# Side-chain replacements in a minibinder against an Actinomycetota acyltransferase

The binder covered a largely nonpolar surface near the N-terminus of its target, an acyltransferase from Actinomycetota. This surface consisted of a short helix, the loop leading into it and a second loop that followed it. The binder was a helical miniprotein of 94 residues.

Target sequence: MLQAAHMPSWLRVILLNKSGYDIDSTALIRSGIRFYVSDLQMETGSFLGNNCALYSSVRFPCKVIIGQNSKIAPEVVFCGSTHEIGTPNCRAGKVFNKDIVIGDGCWVGTRSILLPGVTIGSGSIIAAGAVVASNIPENELWGGVPAKKIRSL

Starting binder sequence: SPMTPQQAVFKMAPDLAEKIMKLSEKELKELFSDPEFQELFDKGDEYIEKGGTPEALQEVIDATKKLLKESKSPFKEYFKGVMEQFLKEVKPAQ

Backbone model:
Amino acid sequence: MLQAAHMPSWLRVILLNKSGYDIDSTALIRSGIRFYVSDLQMETGSFLGNNCALYSSVRFPCKVIIGQNSKIAPEVVFCGSTHEIGTPNCRAGKVFNKDIVIGDGCWVGTRSILLPGVTIGSGSIIAAGAVVASNIPENELWGGVPAKKIRSL
Amino acid sequence: SPMTPQQAVFKMAPDLAEKIMKLSEKELKELFSDPEFQELFDKGDEYIEKGGTPEALQEVIDATKKLLKESKSPFKEYFKGVMEQFLKEVKPAQ
């Protein structure tokens, strides 16, 4: 029923903002997205593709920011939560969240994974399927697992 | 100061959304299956996707006029006031 395939993006934006998010009215949000972060900010002209997932531990605040005109392709995963490395008898130690920030004019490719705390600099491109484990400077193309710089743009 | 046609579109969307949120789950299912209203809603998304061009605006206007003139939907009367106010506001800026 609320399978969102029939719900227009503009209505989805209004409903998400009523839940406490900060989404510009010109942003576009496709269907099937899982929202588990405490805060989402989407700037003018930004785009969140089908079936993306925004994860965090619900115990702690976690914010995702998507800058102006940035296009997030389908099935991108924002991992806002991780664990400290624990002892050999329980490697998943203390849980914590870190915010994820995408600058302006970025293009994040399909099925990329953004790890906790990463910032993607404005104008940068993340190749499809990349795992972003470090901050990415402005105007660079990065790809791979873990993502590495391919070239400047 | 007077509202531009582009501002009128962005005002209509929240006004429509407010009325939609008062509908029951059954009525929402019926609304989102109504092809005439789906056309209007889709033109709203296309307007945003195209960056608010005059051509995309005209399509929202035309879909709104078509609903008011021709629709037999039970939702027509429910949304009539918002749609009429929108059409009033877009004309002075042209």

In the starting design, the binder's first helix lay against target residues W10, L11, I14, L15 and K18, and also reached S25 and T26 in the following loop. Its second helix touched target L11. Its third helix met target P8, S9 and W10 at the start of the short helix, along with loop residues T26, L28 and R30.

All structures and binding effects described here were computed, and none was measured in a laboratory. Each variant carried one replacement and was compared with the baseline, the highest-ranking design up to that point.

## The first turn of the target helix

The first variant was D45->F, in the binder's third helix. The aspartate had rested against target P8 and S9 and formed hydrogen bonds to the backbone of S9 and W10. Predicted binding was weaker with phenylalanine, and the binder could not be placed reliably on the target. Backbone NH groups in the first turn of a helix lack partners within that helix, and an aspartate is well suited to capping them. A phenyl ring cannot accept those hydrogen bonds, which probably explained the loss.

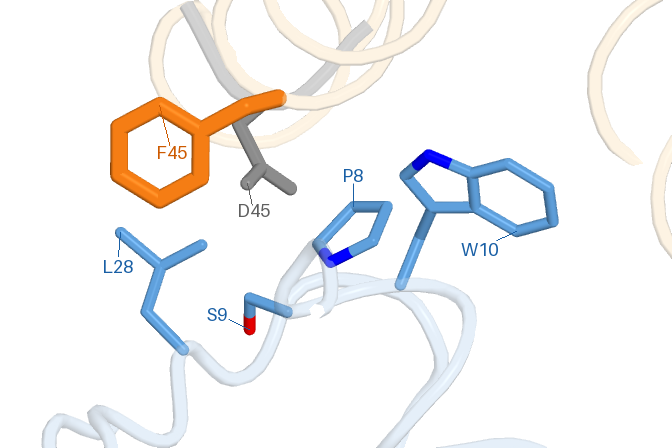
D45->F is shown beside target P8, S9, W10 and L28, with the old side chain in gray, the new one in orange and target residues in blue. Dashes in these pictures mark polar contacts in a single prediction; only those that persist from model to model count as bonds in the text.

The replacement I20->Y altered a residue of the binder's first helix that had packed against target L11. This variant ranked lower than the baseline and gave no dependable model of the complex. Isoleucine offers a compact, nonpolar partner for leucine, and the larger tyrosine, with its polar hydroxyl, may have fitted that space poorly.

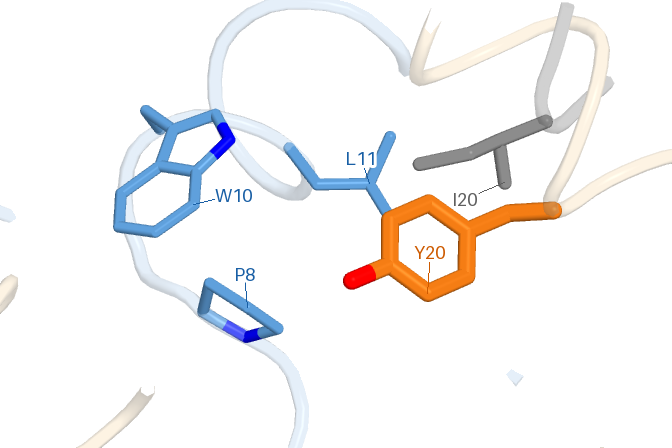
I20->Y is shown with target P8, W10 and L11.

In G44->Q, a side chain was added to the third helix where glycine had only grazed target W10. Predicted binding was stronger, and the variant became the baseline. The glutamine both lay against W10 and formed a hydrogen bond with it. Tryptophan has a broad nonpolar face and a ring NH, so a side chain with a nonpolar stem and a polar tip plausibly complemented it. Replacing glycine may also have steadied the binder's helix.

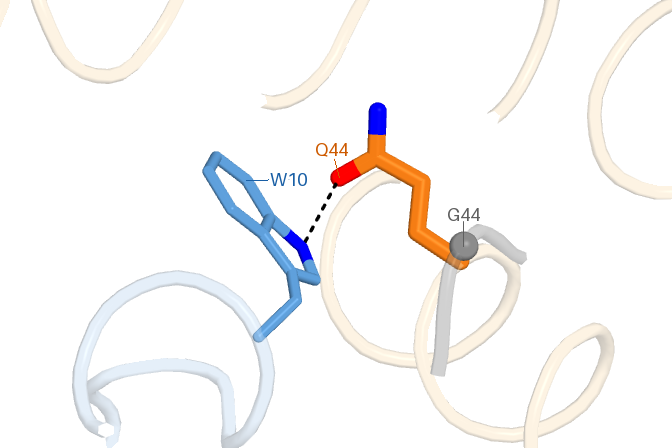
G44->Q is shown next to target W10.

D45->E lengthened by one methylene the acidic side chain that bonded to the backbone of target S9 and W10. The variant was expected to be a much weaker binder, and its position on the target was uncertain. Because the charge was preserved, the result suggested that reach mattered: glutamate probably could not present its carboxylate at the same distance and angle.

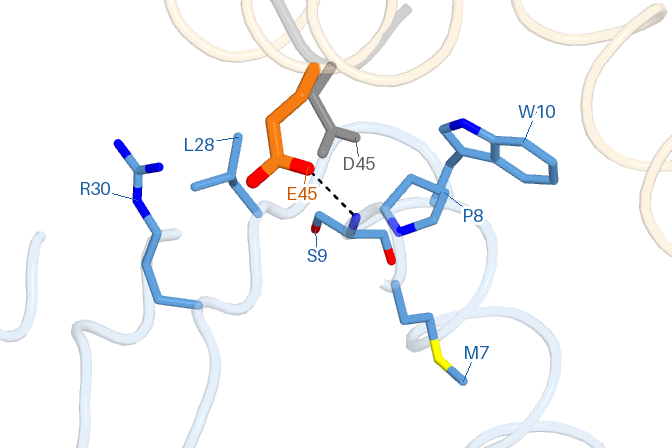
D45->E is shown among target M7, P8, S9, W10, L28 and R30.

## The nonpolar patch around target P8, W10 and L11

I20->A shortened the binder side chain in contact with target L11 to a methyl group. It ranked far lower than the baseline, and no reliable bound arrangement emerged. Alanine probably left a gap beside L11. Together with the tyrosine variant, this suggested that the site called for a nonpolar side chain of intermediate size.

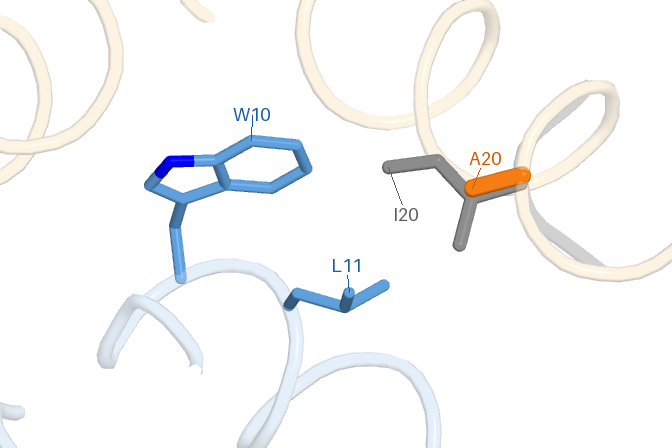
I20->A is shown with target W10 and L11.

D45->I put a branched hydrocarbon in place of the aspartate that sat against target P8 and bonded to the S9 and W10 backbone. The replacement was predicted to be very harmful, and the binder's placement was unresolved. Although a proline lay alongside, any nonpolar contact with it was apparently no substitute for satisfying the backbone NH groups.

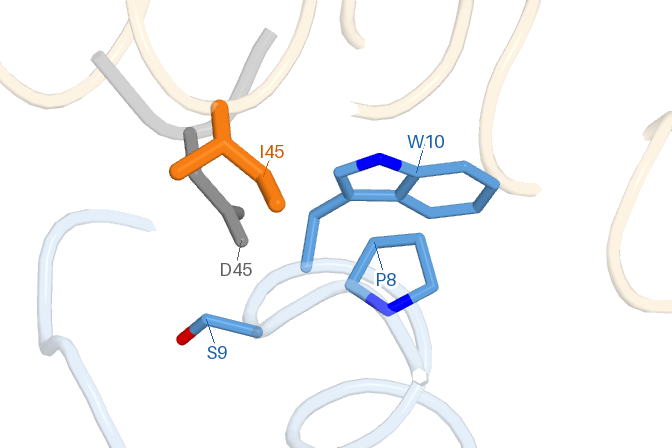
D45->I is shown beside target P8, S9 and W10.

F41->M exchanged an aromatic residue of the third helix, which had packed against target P8 and W10, for a flexible one. Predicted binding was weaker. Methionine still touched both residues, and its backbone formed a hydrogen bond to W10, as that of F41 had in the starting design. Keeping the same neighbors was therefore not enough. A flat, rigid ring probably matched the proline and tryptophan rings better than a narrow chain did.

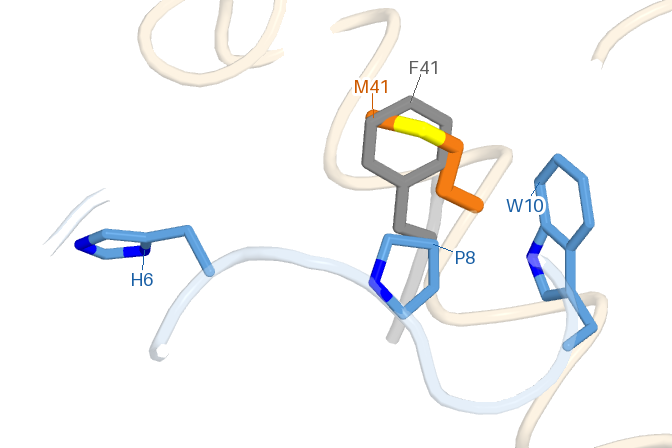
F41->M is shown with target H6, P8 and W10.

F41->V placed a short, branched residue at the same point of contact with target P8 and W10. This variant ranked far lower and could not be positioned with confidence. Valine was probably too short to span the two residues, and it is also less favorable in a helix. The order of phenylalanine, methionine and valine was consistent with a need for both reach and a broad surface.

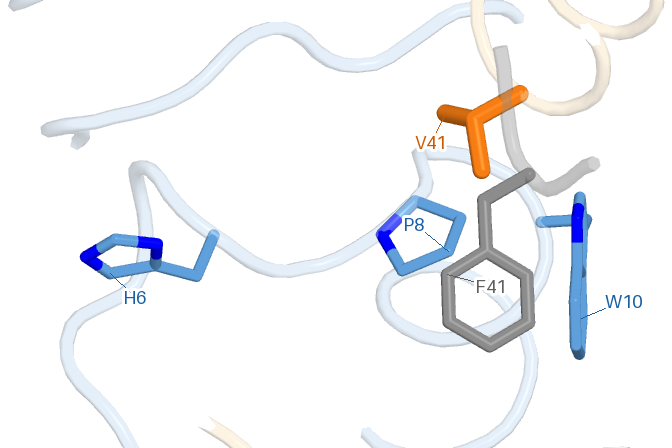
F41->V is shown near target H6, P8 and W10.

D45->L replaced the aspartate at the target's S9 and W10 backbone with a nonpolar residue of similar shape. Predicted binding was much weaker, again without a trustworthy model of the complex. Leucine branches at the same carbon as aspartate and is readily accommodated in helices, so the missing carboxylate was the likeliest cause.

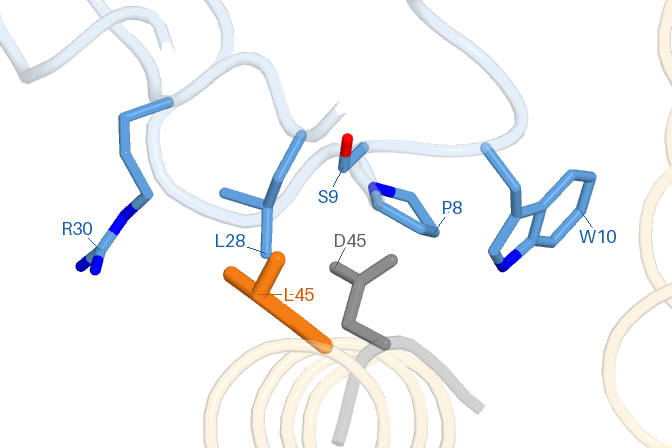
D45->L is shown among target P8, S9, W10, L28 and R30.

## The binder's second helix and the face of the target helix

K29->E reversed a charge in the binder's second helix, at a position with no persistent contact with the target. The variant ranked higher and became the baseline, which now carried G44->Q/K29->E. The glutamate likewise made no lasting contact, although binder F10, some distance away, gained one with target T26. The contacts offered no clear explanation. A longer-range electrostatic effect or a small adjustment of the binder's fold was possible.

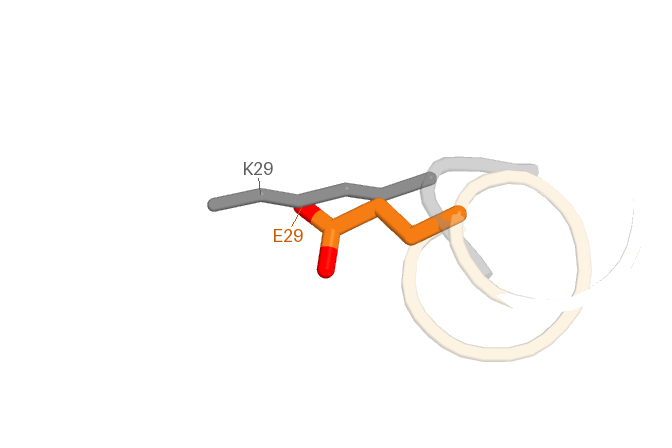
K29->E is shown alone, with no target residue close enough to be drawn.

A17->E introduced an acid into the first helix, where alanine had sat against target I14. The replacement was predicted to be very harmful. The glutamate kept the I14 contact, lay along target K18 and formed a salt bridge with it, while binder F32 gained a contact with target H6. However, binder M21 lost its contact with K18, and binder F10 lost its contact with T26. A larger, charged residue beside the nonpolar I14 may have disturbed the seating of the helix, at a cost that the salt bridge did not repay.

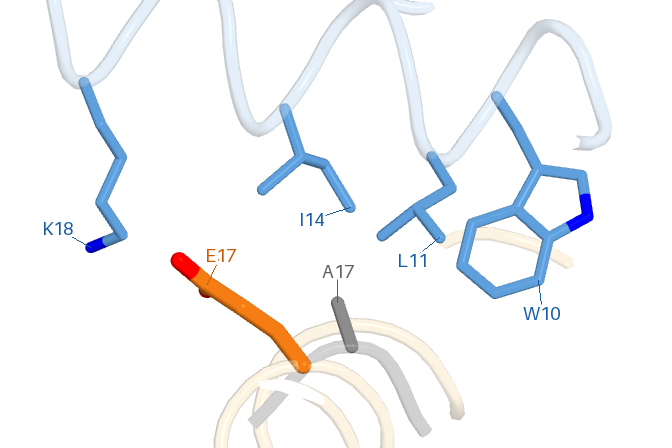
A17->E is shown with target W10, L11, I14 and K18.

A13->F enlarged another alanine of the first helix, this one in contact with target W10. The variant was expected to be a much stronger binder, and it joined the two earlier replacements in the baseline. Phenylalanine packed against the same tryptophan, and a ring probably covered far more of the indole than a methyl group could. The contact between binder F10 and target T26 disappeared, which suggested that it was not essential.

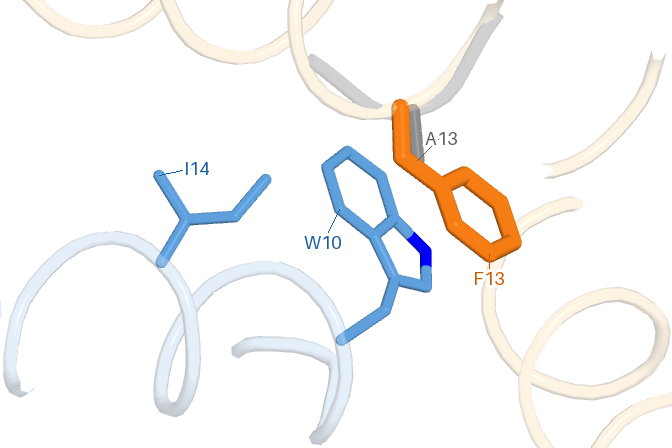
A13->F is shown beside target W10 and I14.

## The target's N-terminal segment

L28->F changed a leucine in the binder's second helix that had only brushed target M1. The replacement was predicted to be harmless but brought no clear gain, and it was not carried forward. The phenylalanine packed against target M1 and M7, while binder F32 lost its contact with target A4. These changes may have offset each other, or contacts with a possibly mobile chain end may have been worth little.

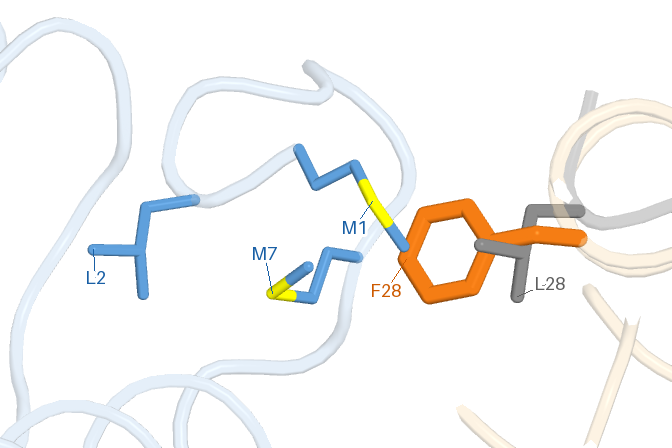
Binder L28->F is shown with target M1, L2 and M7.

## Target S25 and the surroundings of W10

D45->H placed an imidazole where aspartate had bonded to the backbone of target S9 and W10. The variant ranked far lower, and its mode of binding remained uncertain. Histidine can accept a hydrogen bond, but it is bulkier and has no negative charge, so it was probably a poor cap for the target helix.

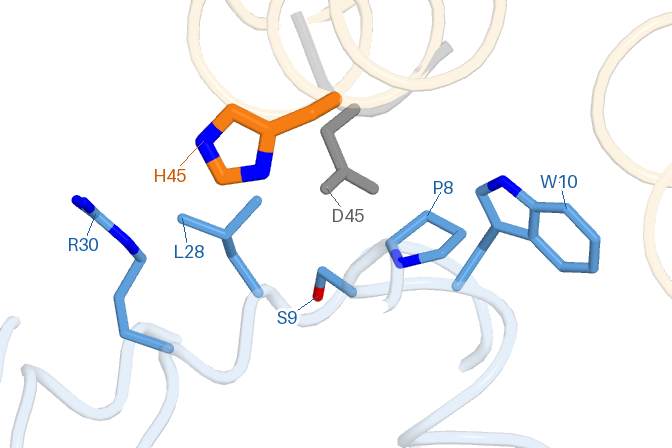
D45->H is shown among target P8, S9, W10, L28 and R30.

F10->R replaced the phenylalanine in the binder's first helix that rested against target S25. Predicted binding was weaker. The arginine made only glancing contact with target S25 and T26. Although both residues are polar, this loop seemed to be served better by a ring lying against it than by a long, charged chain likely to turn toward solvent.

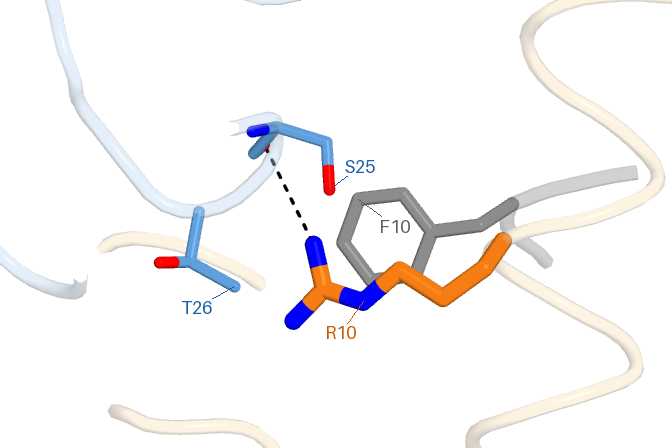
Binder F10->R is shown beside target S25 and T26.

L16->K brought a positive charge to a position in the first helix where leucine had packed against target W10. The variant was expected to be a much weaker binder. Lysine still touched W10, so the identity of its partner did not explain the difference. Its slender chain may have covered the ring less well, and its charge may have been costly to shield from water in these nonpolar surroundings.

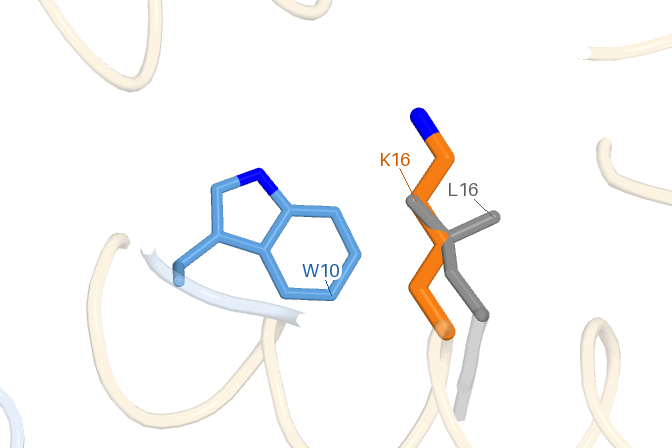
L16->K is shown next to target W10.

D45->N converted the carboxylate that bonded to the backbone of target S9 and W10 into a neutral amide of nearly the same size. Predicted binding was much weaker. Asparagine kept the contact with P8 and the hydrogen bond to S9, but lost the bond to W10 and the packing against S9. Elsewhere, binder P14 came to touch target I14. An amide has only one accepting oxygen and no charge to complement the positive end of the helix dipole. Considered with the other replacements here, this suggested that the site needed both the length and the carboxylate of aspartate.

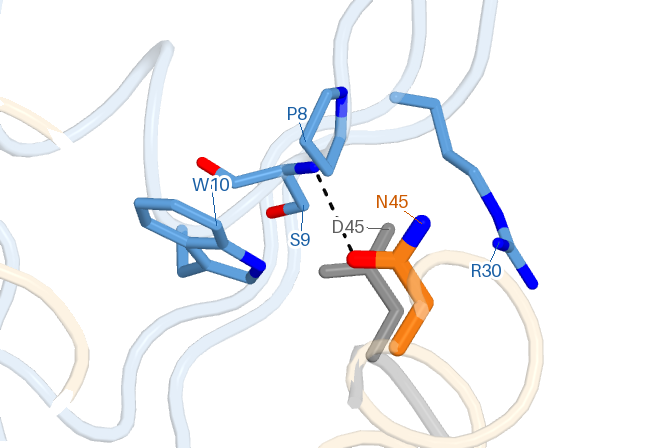
D45->N is shown with target P8, S9, W10 and R30.

## The resulting interface and the target's preferences

The best design carried A13->F/K29->E/G44->Q. It ranked far higher than the starting design, and its interface was predicted with confidence.

Final binder sequence: SPMTPQQAVFKMFPDLAEKIMKLSEKELEELFSDPEFQELFDKQDEYIEKGGTPEALQEVIDATKKLLKESKSPFKEYFKGVMEQFLKEVKPAQ

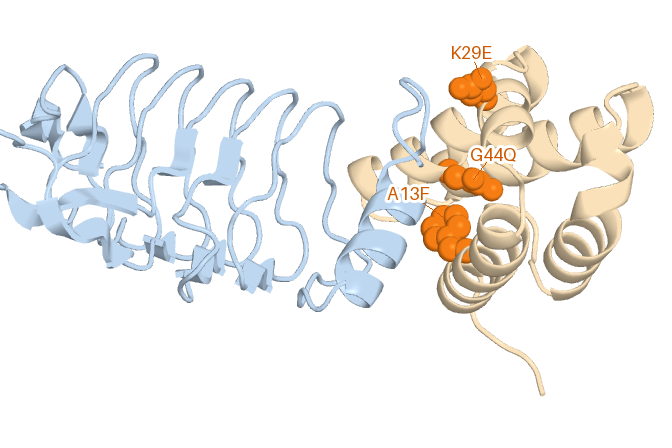
The whole final complex is shown with the target in pale blue, the binder in pale orange and the side chains that differ from the start as orange spheres.

The predictions favored a binder that surrounded target W10 and capped the helix in which it sat. Around the tryptophan, they preferred aromatic rings at binder positions 13 and 41, leucine at 16 and a hydrogen-bonding glutamine at 44. At position 45, aspartate bonded to the backbone of target S9 and W10 and outranked every alternative tried, including glutamate and asparagine.

Further along the target, the predictions favored a medium-sized nonpolar residue at binder position 20 against L11, a small one at 17 against I14, and phenylalanine at 10 against S25. Glutamate was preferred at binder position 29 for reasons that remained unclear. Other contacts in the final model were not tested by replacement. These included binder M21 with target L15 and K18, binder F32 with L11 and the N-terminal segment, binder I48 with T26 and L28, and a salt bridge from binder E49 to R30.

The changes to avoid, according to the predictions, were replacing D45, shrinking the side chains at binder positions 20 or 41, crowding position 20, and placing charged residues at 10, 16 or 17. An added salt bridge or extra contact at the margin did not by itself improve predicted binding, whereas the largest gain came from a bigger nonpolar side chain against target W10.